# Shaping a nanobody against a rhodanese domain protein

Our starting design is a nanobody that rests all three of its CDR loops on a patch of helix, strand and loop belonging to a rhodanese domain-containing protein from Fistulifera solaris. Nothing here has been assayed: the structures and all effects on binding are a model's predictions.

Target sequence: MMTTRTIQEDAILATPEEIRTLLAKDNTVILDVRGPEEILETGYLKTKRPSEKRPHRWIQLACTRTEASLLELTMDSLFDTKDQPILIHCKSGKRASLAKRVLEKAGYTNVWNAGGWNDVEPFVVKE

Starting nanobody: EVQLVESGGGVVQPGGSLRLSCVASRIISIFDVMAWYRQTPGNQRDWLATIFILDTTAYADSVKGRFTVSRDNAKNTVYLQMNSLRPEDTALYYCRDVSSDYWGQGTLVTVSS

Backbone model:
Amino acid sequence: MMTTRTIQEDAILATPEEIRTLLAKDNTVILDVRGPEEILETGYLKTKRPSEKRPHRWIQLACTRTEASLLELTMDSLFDTKDQPILIHCKSGKRASLAKRVLEKAGYTNVWNAGGWNDVEPFVVKE
Amino acid sequence: EVQLVESGGGVVQPGGSLRLSCVASRIISIFDVMAWYRQTPGNQRDWLATIFILDTTAYADSVKGRFTVSRDNAKNTVYLQMNSLRPEDTALYYCRDVSSDYWGQGTLVTVSS
């Protein structure tokens, strides 16, 4: 039985358990839609794939709350398949909501908004 | 798997220039995040420059204006153009594929006074 999840257009966030499940898959891609300066300030979601002990592929591509044109133009070159698991985050989750909507409208079927840096930071692998 | 090989290091006088190359064993696209670091003995690796999607770049304050990161995706190569070199730039220089977390073995740059 599927767990109940609140569905709101701007607030559909992956739960910590859903994030953990996605990170247990080797082919999950992490899409960070923050700008370079934000990444330099906090670091990034460096993870570890279970079978290879290497990070999941990490892609940076800045979006805003209202503009994801670069993602729209480039998304077919970024991902291997339309059903590849994609975990999106930004600073607070708002930019990631737009990115998720853009990808879903383009036929990507396994796209998840993980929220902001505070939501994903617990999953960072420390060296 | 993915191998990164740096080259172009050497001995140069202060004020001189070098161009480092980093050749990858896989196709590097404009979507991959690549970076340069350097390391002196007994210290952690210092970040220098990153090239992001569509060739957007960022630099550490210590090298801004003197170093330029670029890439040639047709050659699977990332470059670090280093100008106005100083003795404190002496280090082992590494390239890194940040997207997949592979490191090269490094190339030595010596700036002798």

Residues are numbered sequentially along each chain, not by an antibody scheme. The binder's CDR3 pairs its backbone with target Trp58 and reaches target Tyr44, Lys46 and Arg54. CDR2 lies against target Pro36, Gln60, Leu61 and Leu70, while CDR1 meets target Arg57, Trp58 and the stretch from Thr74 to Leu78. Each step makes one or more changes to the parent, the best binder so far.

## Step 1: Tyr102Gly

How does Tyr102Gly look for binding? Poor; predicted binding deteriorates. In the parent, this CDR3 tyrosine lies against target Arg54, and without it the model cannot place the binder with confidence. Glycine removes the ring and loosens the backbone, either of which could be responsible.

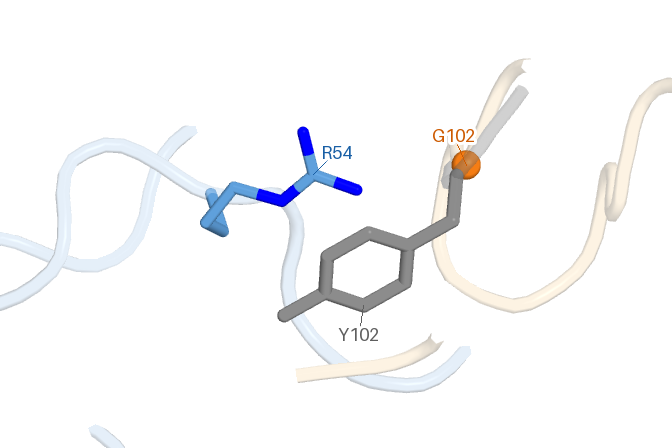
Tyr102Gly beside target Arg54, with the old side chain in gray, the new in orange and target residues in blue. Here and below, any dashes link polar atoms that lie close in one sampled model; the discussion ignores those that don't recur across predictions.

## Step 2: Ser99Asp

Does Ser99Asp improve binding, or is it a liability? It is predicted to be a liability. Binder Ser99, in CDR3, hydrogen-bonds to the backbone of target Trp58, whereas the variant has no reliable placement. A plausible reason is that aspartate brings a charge close to that backbone and has no side-chain hydrogen to donate.

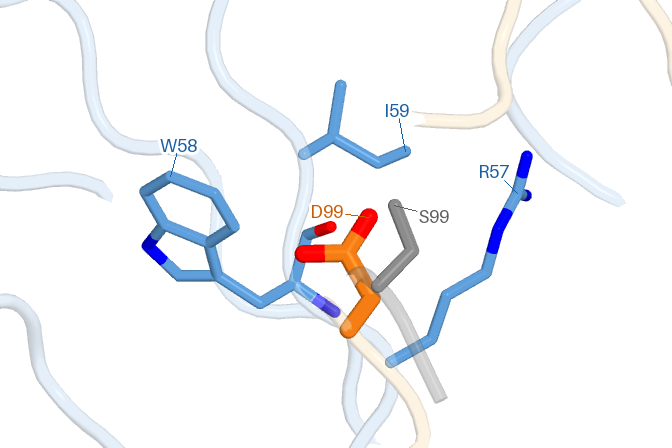
Ser99Asp laid onto the parent's pose, with target Arg57, Trp58 and Ile59.

## Step 3: Asp101Tyr

Is Asp101Tyr tolerated without loss of affinity? No, a great deal of predicted affinity is lost. Asp101 in CDR3 forms a salt bridge with target Lys46, makes a backbone hydrogen bond to target Arg54 and touches target Pro55. Tyrosine is neutral and much larger, which may be why no convincing complex emerges.

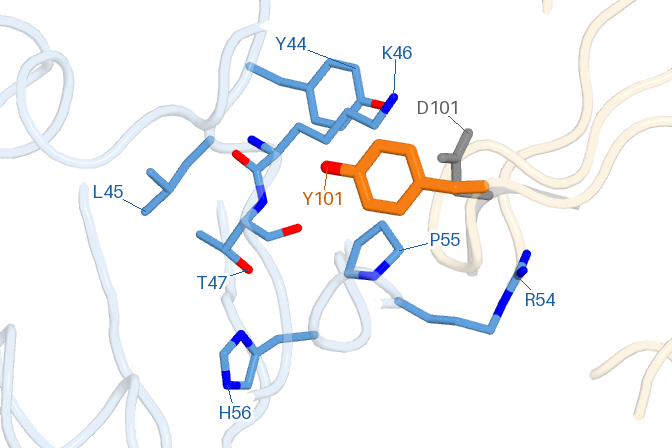
Asp101Tyr overlaid on the parent's pose, among target residues including Lys46, Arg54 and Pro55.

## Step 4: Phe31Met + Val98Ser + Asp101Thr

How does Phe31Met + Val98Ser + Asp101Thr bind compared with the parent? Far more weakly, the model says, and its position is uncertain. In the parent, Phe31 of CDR1 covers target Thr74, Ser77 and Leu78, and Val98 of CDR3 nestles against target Tyr44 and Trp58. These hydrophobic groups change just as the charge facing target Lys46 goes, so we cannot apportion the blame.

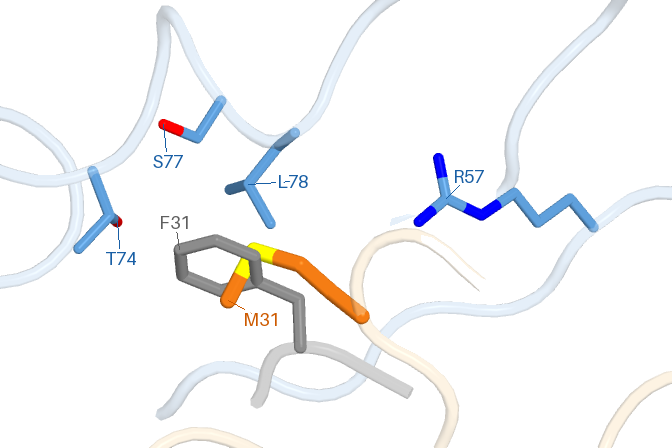
Phe31Met laid onto the parent's pose, with target Arg57, Thr74, Ser77 and Leu78.

## Step 5: Ser99Ile

Would you say Ser99Ile pushes affinity up or down? Down, and steeply, in the prediction. The serine's hydrogen bonds to target Trp58 give way to a complex the model cannot settle. Isoleucine is branched and nonpolar, probably an awkward fit where the two backbones approach closely.

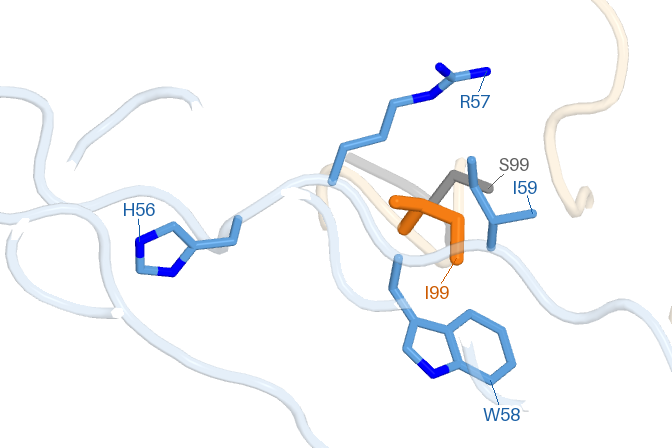
Ser99Ile overlaid on the parent's pose, with target His56 through Ile59.

## Step 6: Phe52Leu + Leu54Arg + Ser99Gly

How do the prospects look for Phe52Leu + Leu54Arg + Ser99Gly? Very poor; computed binding falls sharply. In the parent's CDR2, Phe52 leans on target Pro36 and Gln60, and Leu54 on target Leu70. Losing a ring, putting a charge beside a leucine and loosening CDR3 opposite target Trp58 could each hurt, but we have no trustworthy structure to inspect.

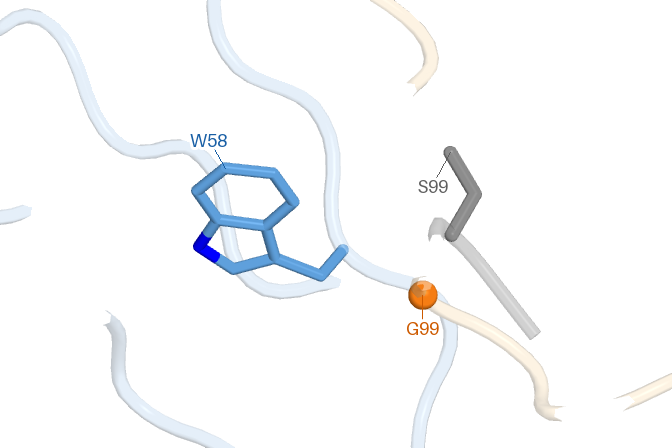
Ser99Gly beside target Trp58.

## Step 7: Ile53Ser

Is Ile53Ser a help or a liability? It greatly improves predicted binding, and this variant becomes the parent. The CDR2 isoleucine rests on target Leu61; serine instead sits against target Gln60, forming hydrogen bonds that involve both residues' backbones. This part of the target strand apparently gains more from a small polar partner than from hydrophobic contact.

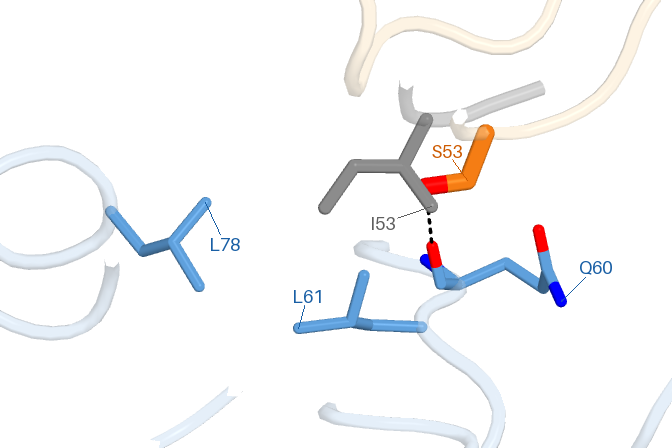
Ile53Ser with target Gln60, Leu61 and Leu78.

## Step 8: Phe31Tyr + Ala58Asn + Ser99Thr

Can the binder take Phe31Tyr + Ala58Asn + Ser99Thr without losing affinity? No, the expected loss is large, with no dependable pose. Binder Phe31 meets target Thr74 and Leu78, and Ala58 in CDR2 meets target Leu40, so added polarity may be unwelcome at both. Threonine also adds a branch where CDR3 pairs with target Trp58. Any of these might be the cause.

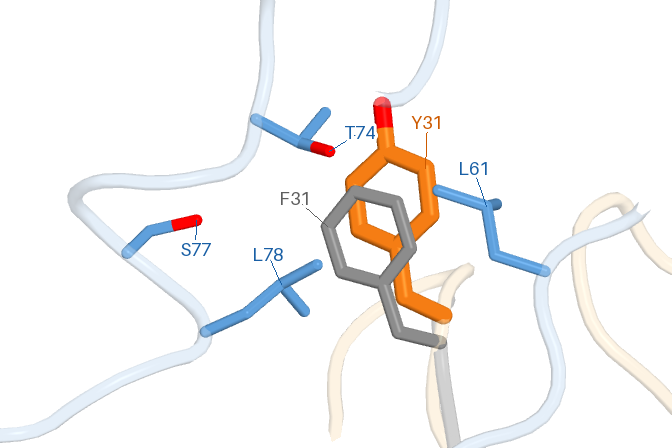
Phe31Tyr with target Leu61, Thr74, Ser77 and Leu78.

## Step 9: Ser99Asn + Ser100Tyr

How would you describe the binding of Ser99Asn + Ser100Tyr beside the parent's? It is modelled as tighter, and both changes are carried forward. Binder Asn99 keeps the pairing with target Trp58 and adds a hydrogen bond to its backbone. At binder position 100, a backbone hydrogen bond to target Arg54 is exchanged for packing and hydrogen bonding with target Arg57. Tyrosine suits arginine's flat charged group, though neither change is tested alone.

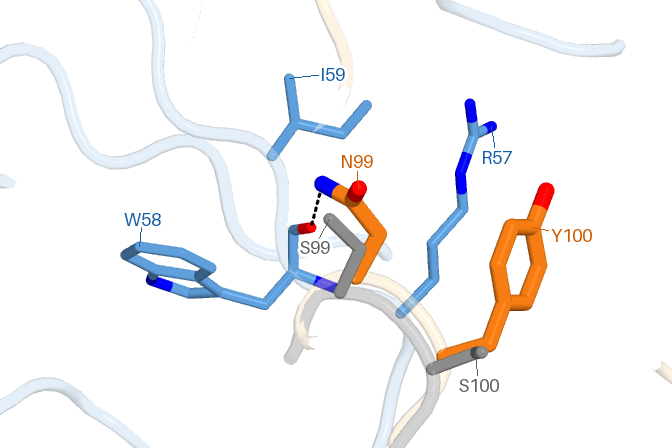
Ser99Asn + Ser100Tyr with target Arg57, Trp58 and Ile59.

## Step 10: Asn99Met

Which way do you think Asn99Met moves affinity? Far down, by the model's estimate. Methionine preserves the backbone pairing with target Trp58 and even gains contact with target Arg57 and Ile59, but asparagine's additional hydrogen bond disappears. Nonpolar packing seems a poor substitute for that bond.

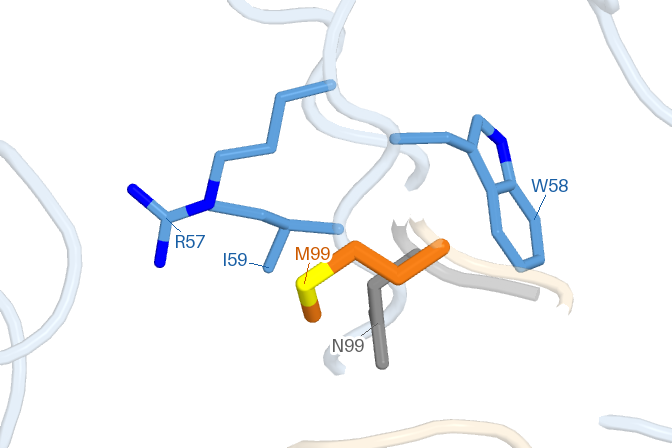
Asn99Met with target Arg57, Trp58 and Ile59.

## Step 11: Phe52Thr + Arg96Val + Tyr102Ser

How does Phe52Thr + Arg96Val + Tyr102Ser look? Very poor; predicted binding drops heavily, and the binder's placement becomes doubtful. The parent's Phe52 spans target Pro36, Ile39, Leu40 and Gln60. In its CDR3, Arg96 hydrogen-bonds to target Tyr44 and Tyr102 lies on target Arg54. Every replacement is shorter, so together they probably leave too much out of reach.

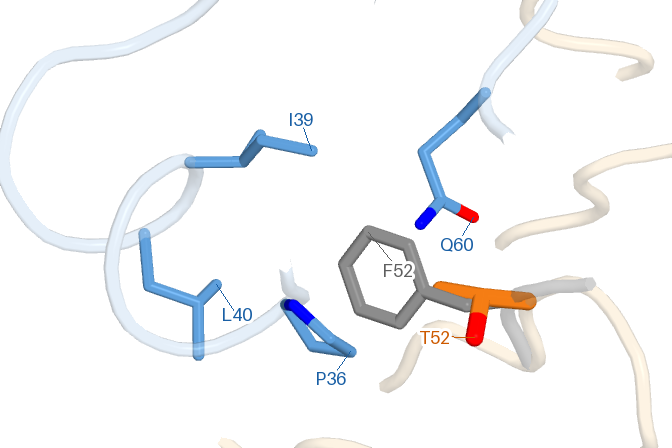
Phe52Thr laid onto the parent's pose, with target Pro36, Ile39, Leu40 and Gln60.

## Step 12: Ser53Gly + Asn99Ser + Tyr100Ser

Does Ser53Gly + Asn99Ser + Tyr100Ser improve binding or hinder it? The model finds it a serious liability. Binder Ser99 still holds target Trp58, but binder Gly53 lets go of target Gln60, and binder Ser100 leaves target Arg57, merely grazing Arg54 and Pro55 nearby. Binder Leu54 also loses target Leu70. A salt bridge gained between binder Asp32 and target Arg57 apparently cannot compensate.

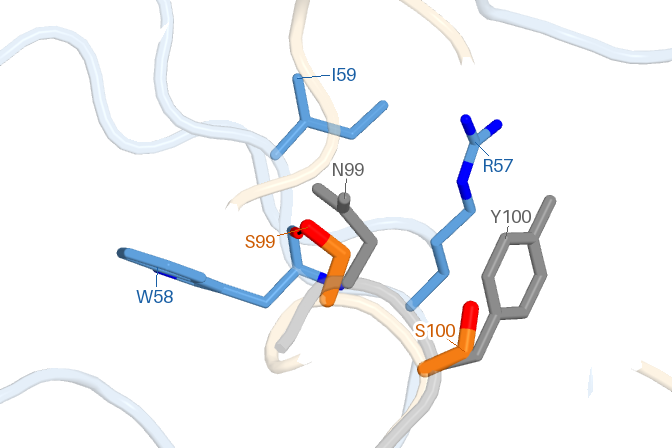
Asn99Ser + Tyr100Ser with target Arg57, Trp58 and Ile59.

## Step 13: Phe52Leu + Ala58Pro

Is Phe52Leu + Ala58Pro tolerated? No, computed affinity falls a long way. Both parent residues touch target Leu40, with the phenylalanine extending to target Pro36, Ile39 and Gln60. Leucine may cover that surface less well, or proline may distort CDR2; the variant's structure is too uncertain to tell us.

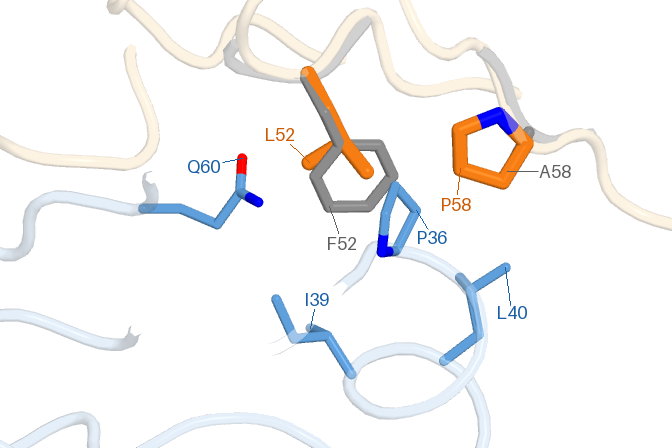
Phe52Leu + Ala58Pro overlaid on the parent's pose, with target Pro36, Ile39, Leu40 and Gln60.

## Step 14: Ile28Leu + Ser53Thr + Thr56Val

How does Ile28Leu + Ser53Thr + Thr56Val compare with the parent? It is predicted to bind more tightly, and becomes the new parent. In CDR2, Thr53 retains the hydrogen bonds to target Gln60, though neither it nor Phe52 now packs against that residue. Binder Val56 keeps the contact with target Pro36, perhaps a better match for that nonpolar ring. Position 28 in CDR1 has no lasting contact before or after. The contacts do not clearly explain the gain.

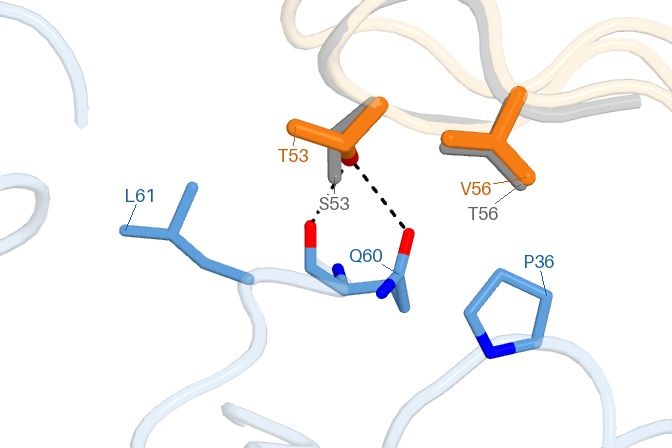
Ser53Thr + Thr56Val with target Pro36, Gln60 and Leu61.

## Step 15: Thr53Pro + Asn99Ser

In your opinion, does Thr53Pro + Asn99Ser send affinity up or down? Down, according to the model. Binder Ser99 bonds to target Trp58 much as asparagine does. Proline touches target Gln60 but, lacking both a hydroxyl and a backbone NH, loses the hydrogen bonds to it. That is a plausible cost, although the two changes are not separated.

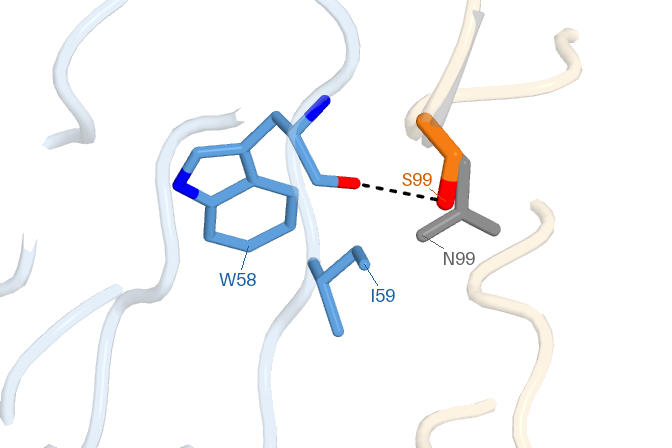
Asn99Ser with target Trp58 and Ile59.

## Step 16: Phe52Val + Ala58Leu + Arg96Asn

What is the outlook for Phe52Val + Ala58Leu + Arg96Asn? Very poor; expected binding is much weaker, with no clear docking position. Valine removes the ring over target Pro36, Ile39 and Leu40, leucine adds bulk where alanine just brushes that same Leu40, and asparagine may fall short of arginine's partner, target Tyr44. Their individual effects remain unknown.

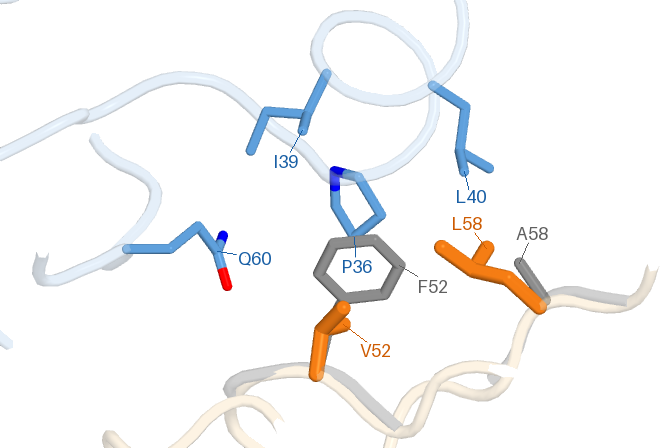
Phe52Val + Ala58Leu laid onto the parent's pose, with target Pro36, Ile39, Leu40 and Gln60.

## Step 17: Phe31Val + Phe52Tyr + Val56Glu

Is Phe31Val + Phe52Tyr + Val56Glu an improvement or a liability? Neither; predicted binding is about the same, so the parent stays. Binder Val31 keeps target Leu61 and Thr74, trading Leu70 for Leu78. Binder Tyr52 keeps target Pro36 and Ile39, trading Leu40 for Gln60. Binder Glu56 still touches target Pro36, and binder Thr53 picks up target Leu61. The packing seems to rearrange at little net cost.

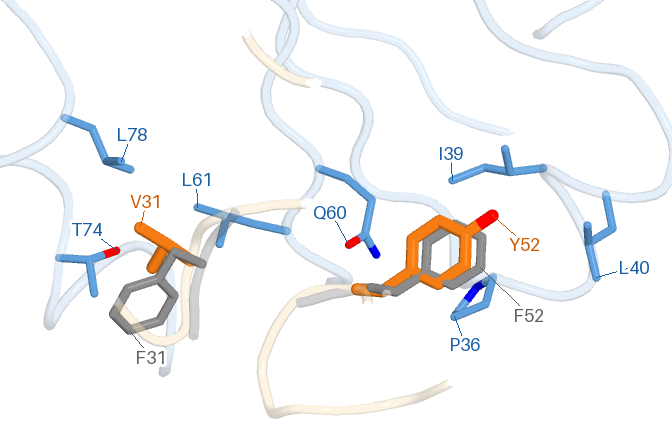
Phe31Val + Phe52Tyr with target Pro36, Ile39, Leu40, Gln60, Leu61, Thr74 and Leu78.

## Step 18: Val33Pro + Asp101Gly

Does affinity survive Val33Pro + Asp101Gly intact? No, the modelled loss is severe, and no credible pose remains. Val33 in the parent's CDR1 presses on target Trp58, while its Asp101 engages target Lys46, Arg54 and Pro55. The salt bridge is no longer possible, and both replacements could alter loop shape.

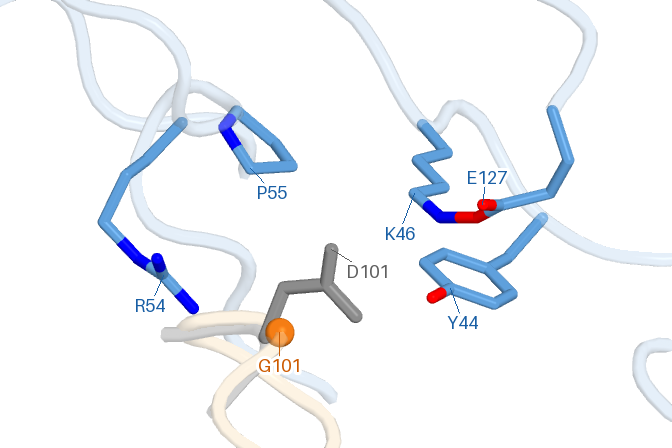
Asp101Gly overlaid on the parent's pose, with target Tyr44, Lys46, Arg54, Pro55 and Glu127.

## Step 19: Asp101Met

How does the Asp101Met variant bind relative to the parent? Much more weakly, in the prediction. The binder adopts a different pose, in which methionine finds no stable partner to replace target Lys46, Arg54 and Pro55. As with tyrosine here, the result suggests that the short, charged aspartate helps anchor CDR3.

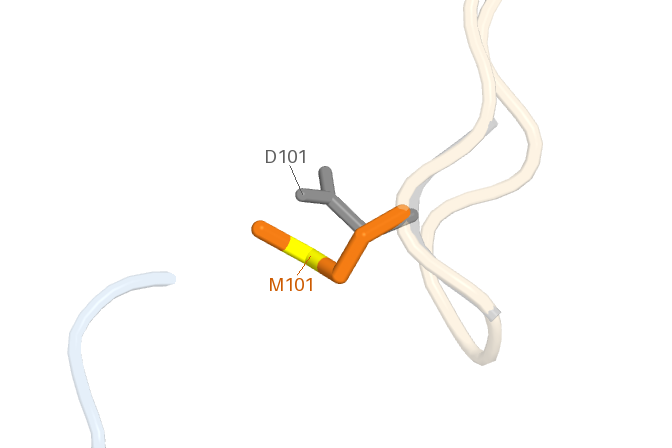
Asp101Met with the parent laid onto the variant's pose and no target residue near enough to draw.

## The resulting design and what the target wants

The best design is that of step 14, carrying Ile28Leu + Ile53Thr + Thr56Val + Ser99Asn + Ser100Tyr relative to the start. Its predicted binding is far better, and its interface is modelled with confidence.

Final nanobody: EVQLVESGGGVVQPGGSLRLSCVASRILSIFDVMAWYRQTPGNQRDWLATIFTLDVTAYADSVKGRFTVSRDNAKNTVYLQMNSLRPEDTALYYCRDVNYDYWGQGTLVTVSS

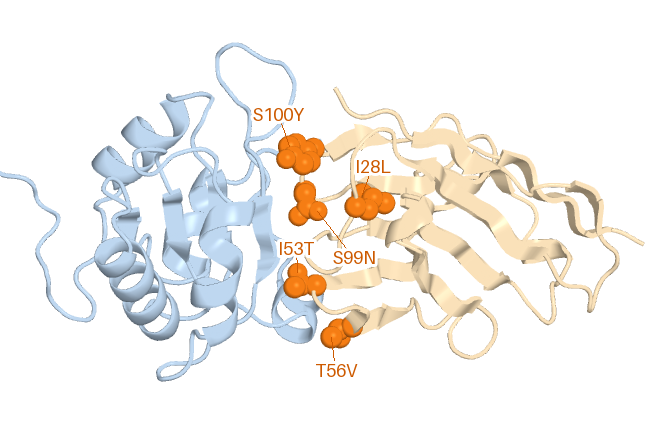
The final complex, with the target pale blue, the binder pale orange and side chains that differ from the start as orange spheres.

What, then, does this target want? The predictions favor small hydrogen-bonding side chains along its strand: serine or threonine at binder position 53, facing target Gln60, and asparagine or serine at 99, facing target Trp58. They also favor aspartate at 101 for target Lys46 and tyrosine at 102 for target Arg54. Tyrosine at 100, against target Arg57, is supported only in combination with other changes.

Around these, the favored designs keep an aromatic ring at binder position 52 over target Pro36 and Ile39, arginine at 96 beside target Tyr44, and hydrophobic residues at 31, 33, 54 and 98, though none of these is tested alone. Binder positions 31 and 56 appear to allow some variety. The predictions argue most directly against isoleucine at 53, against isoleucine, methionine or aspartate at 99, against glycine at 102, and against trading the binder's Asp101 for a large neutral residue.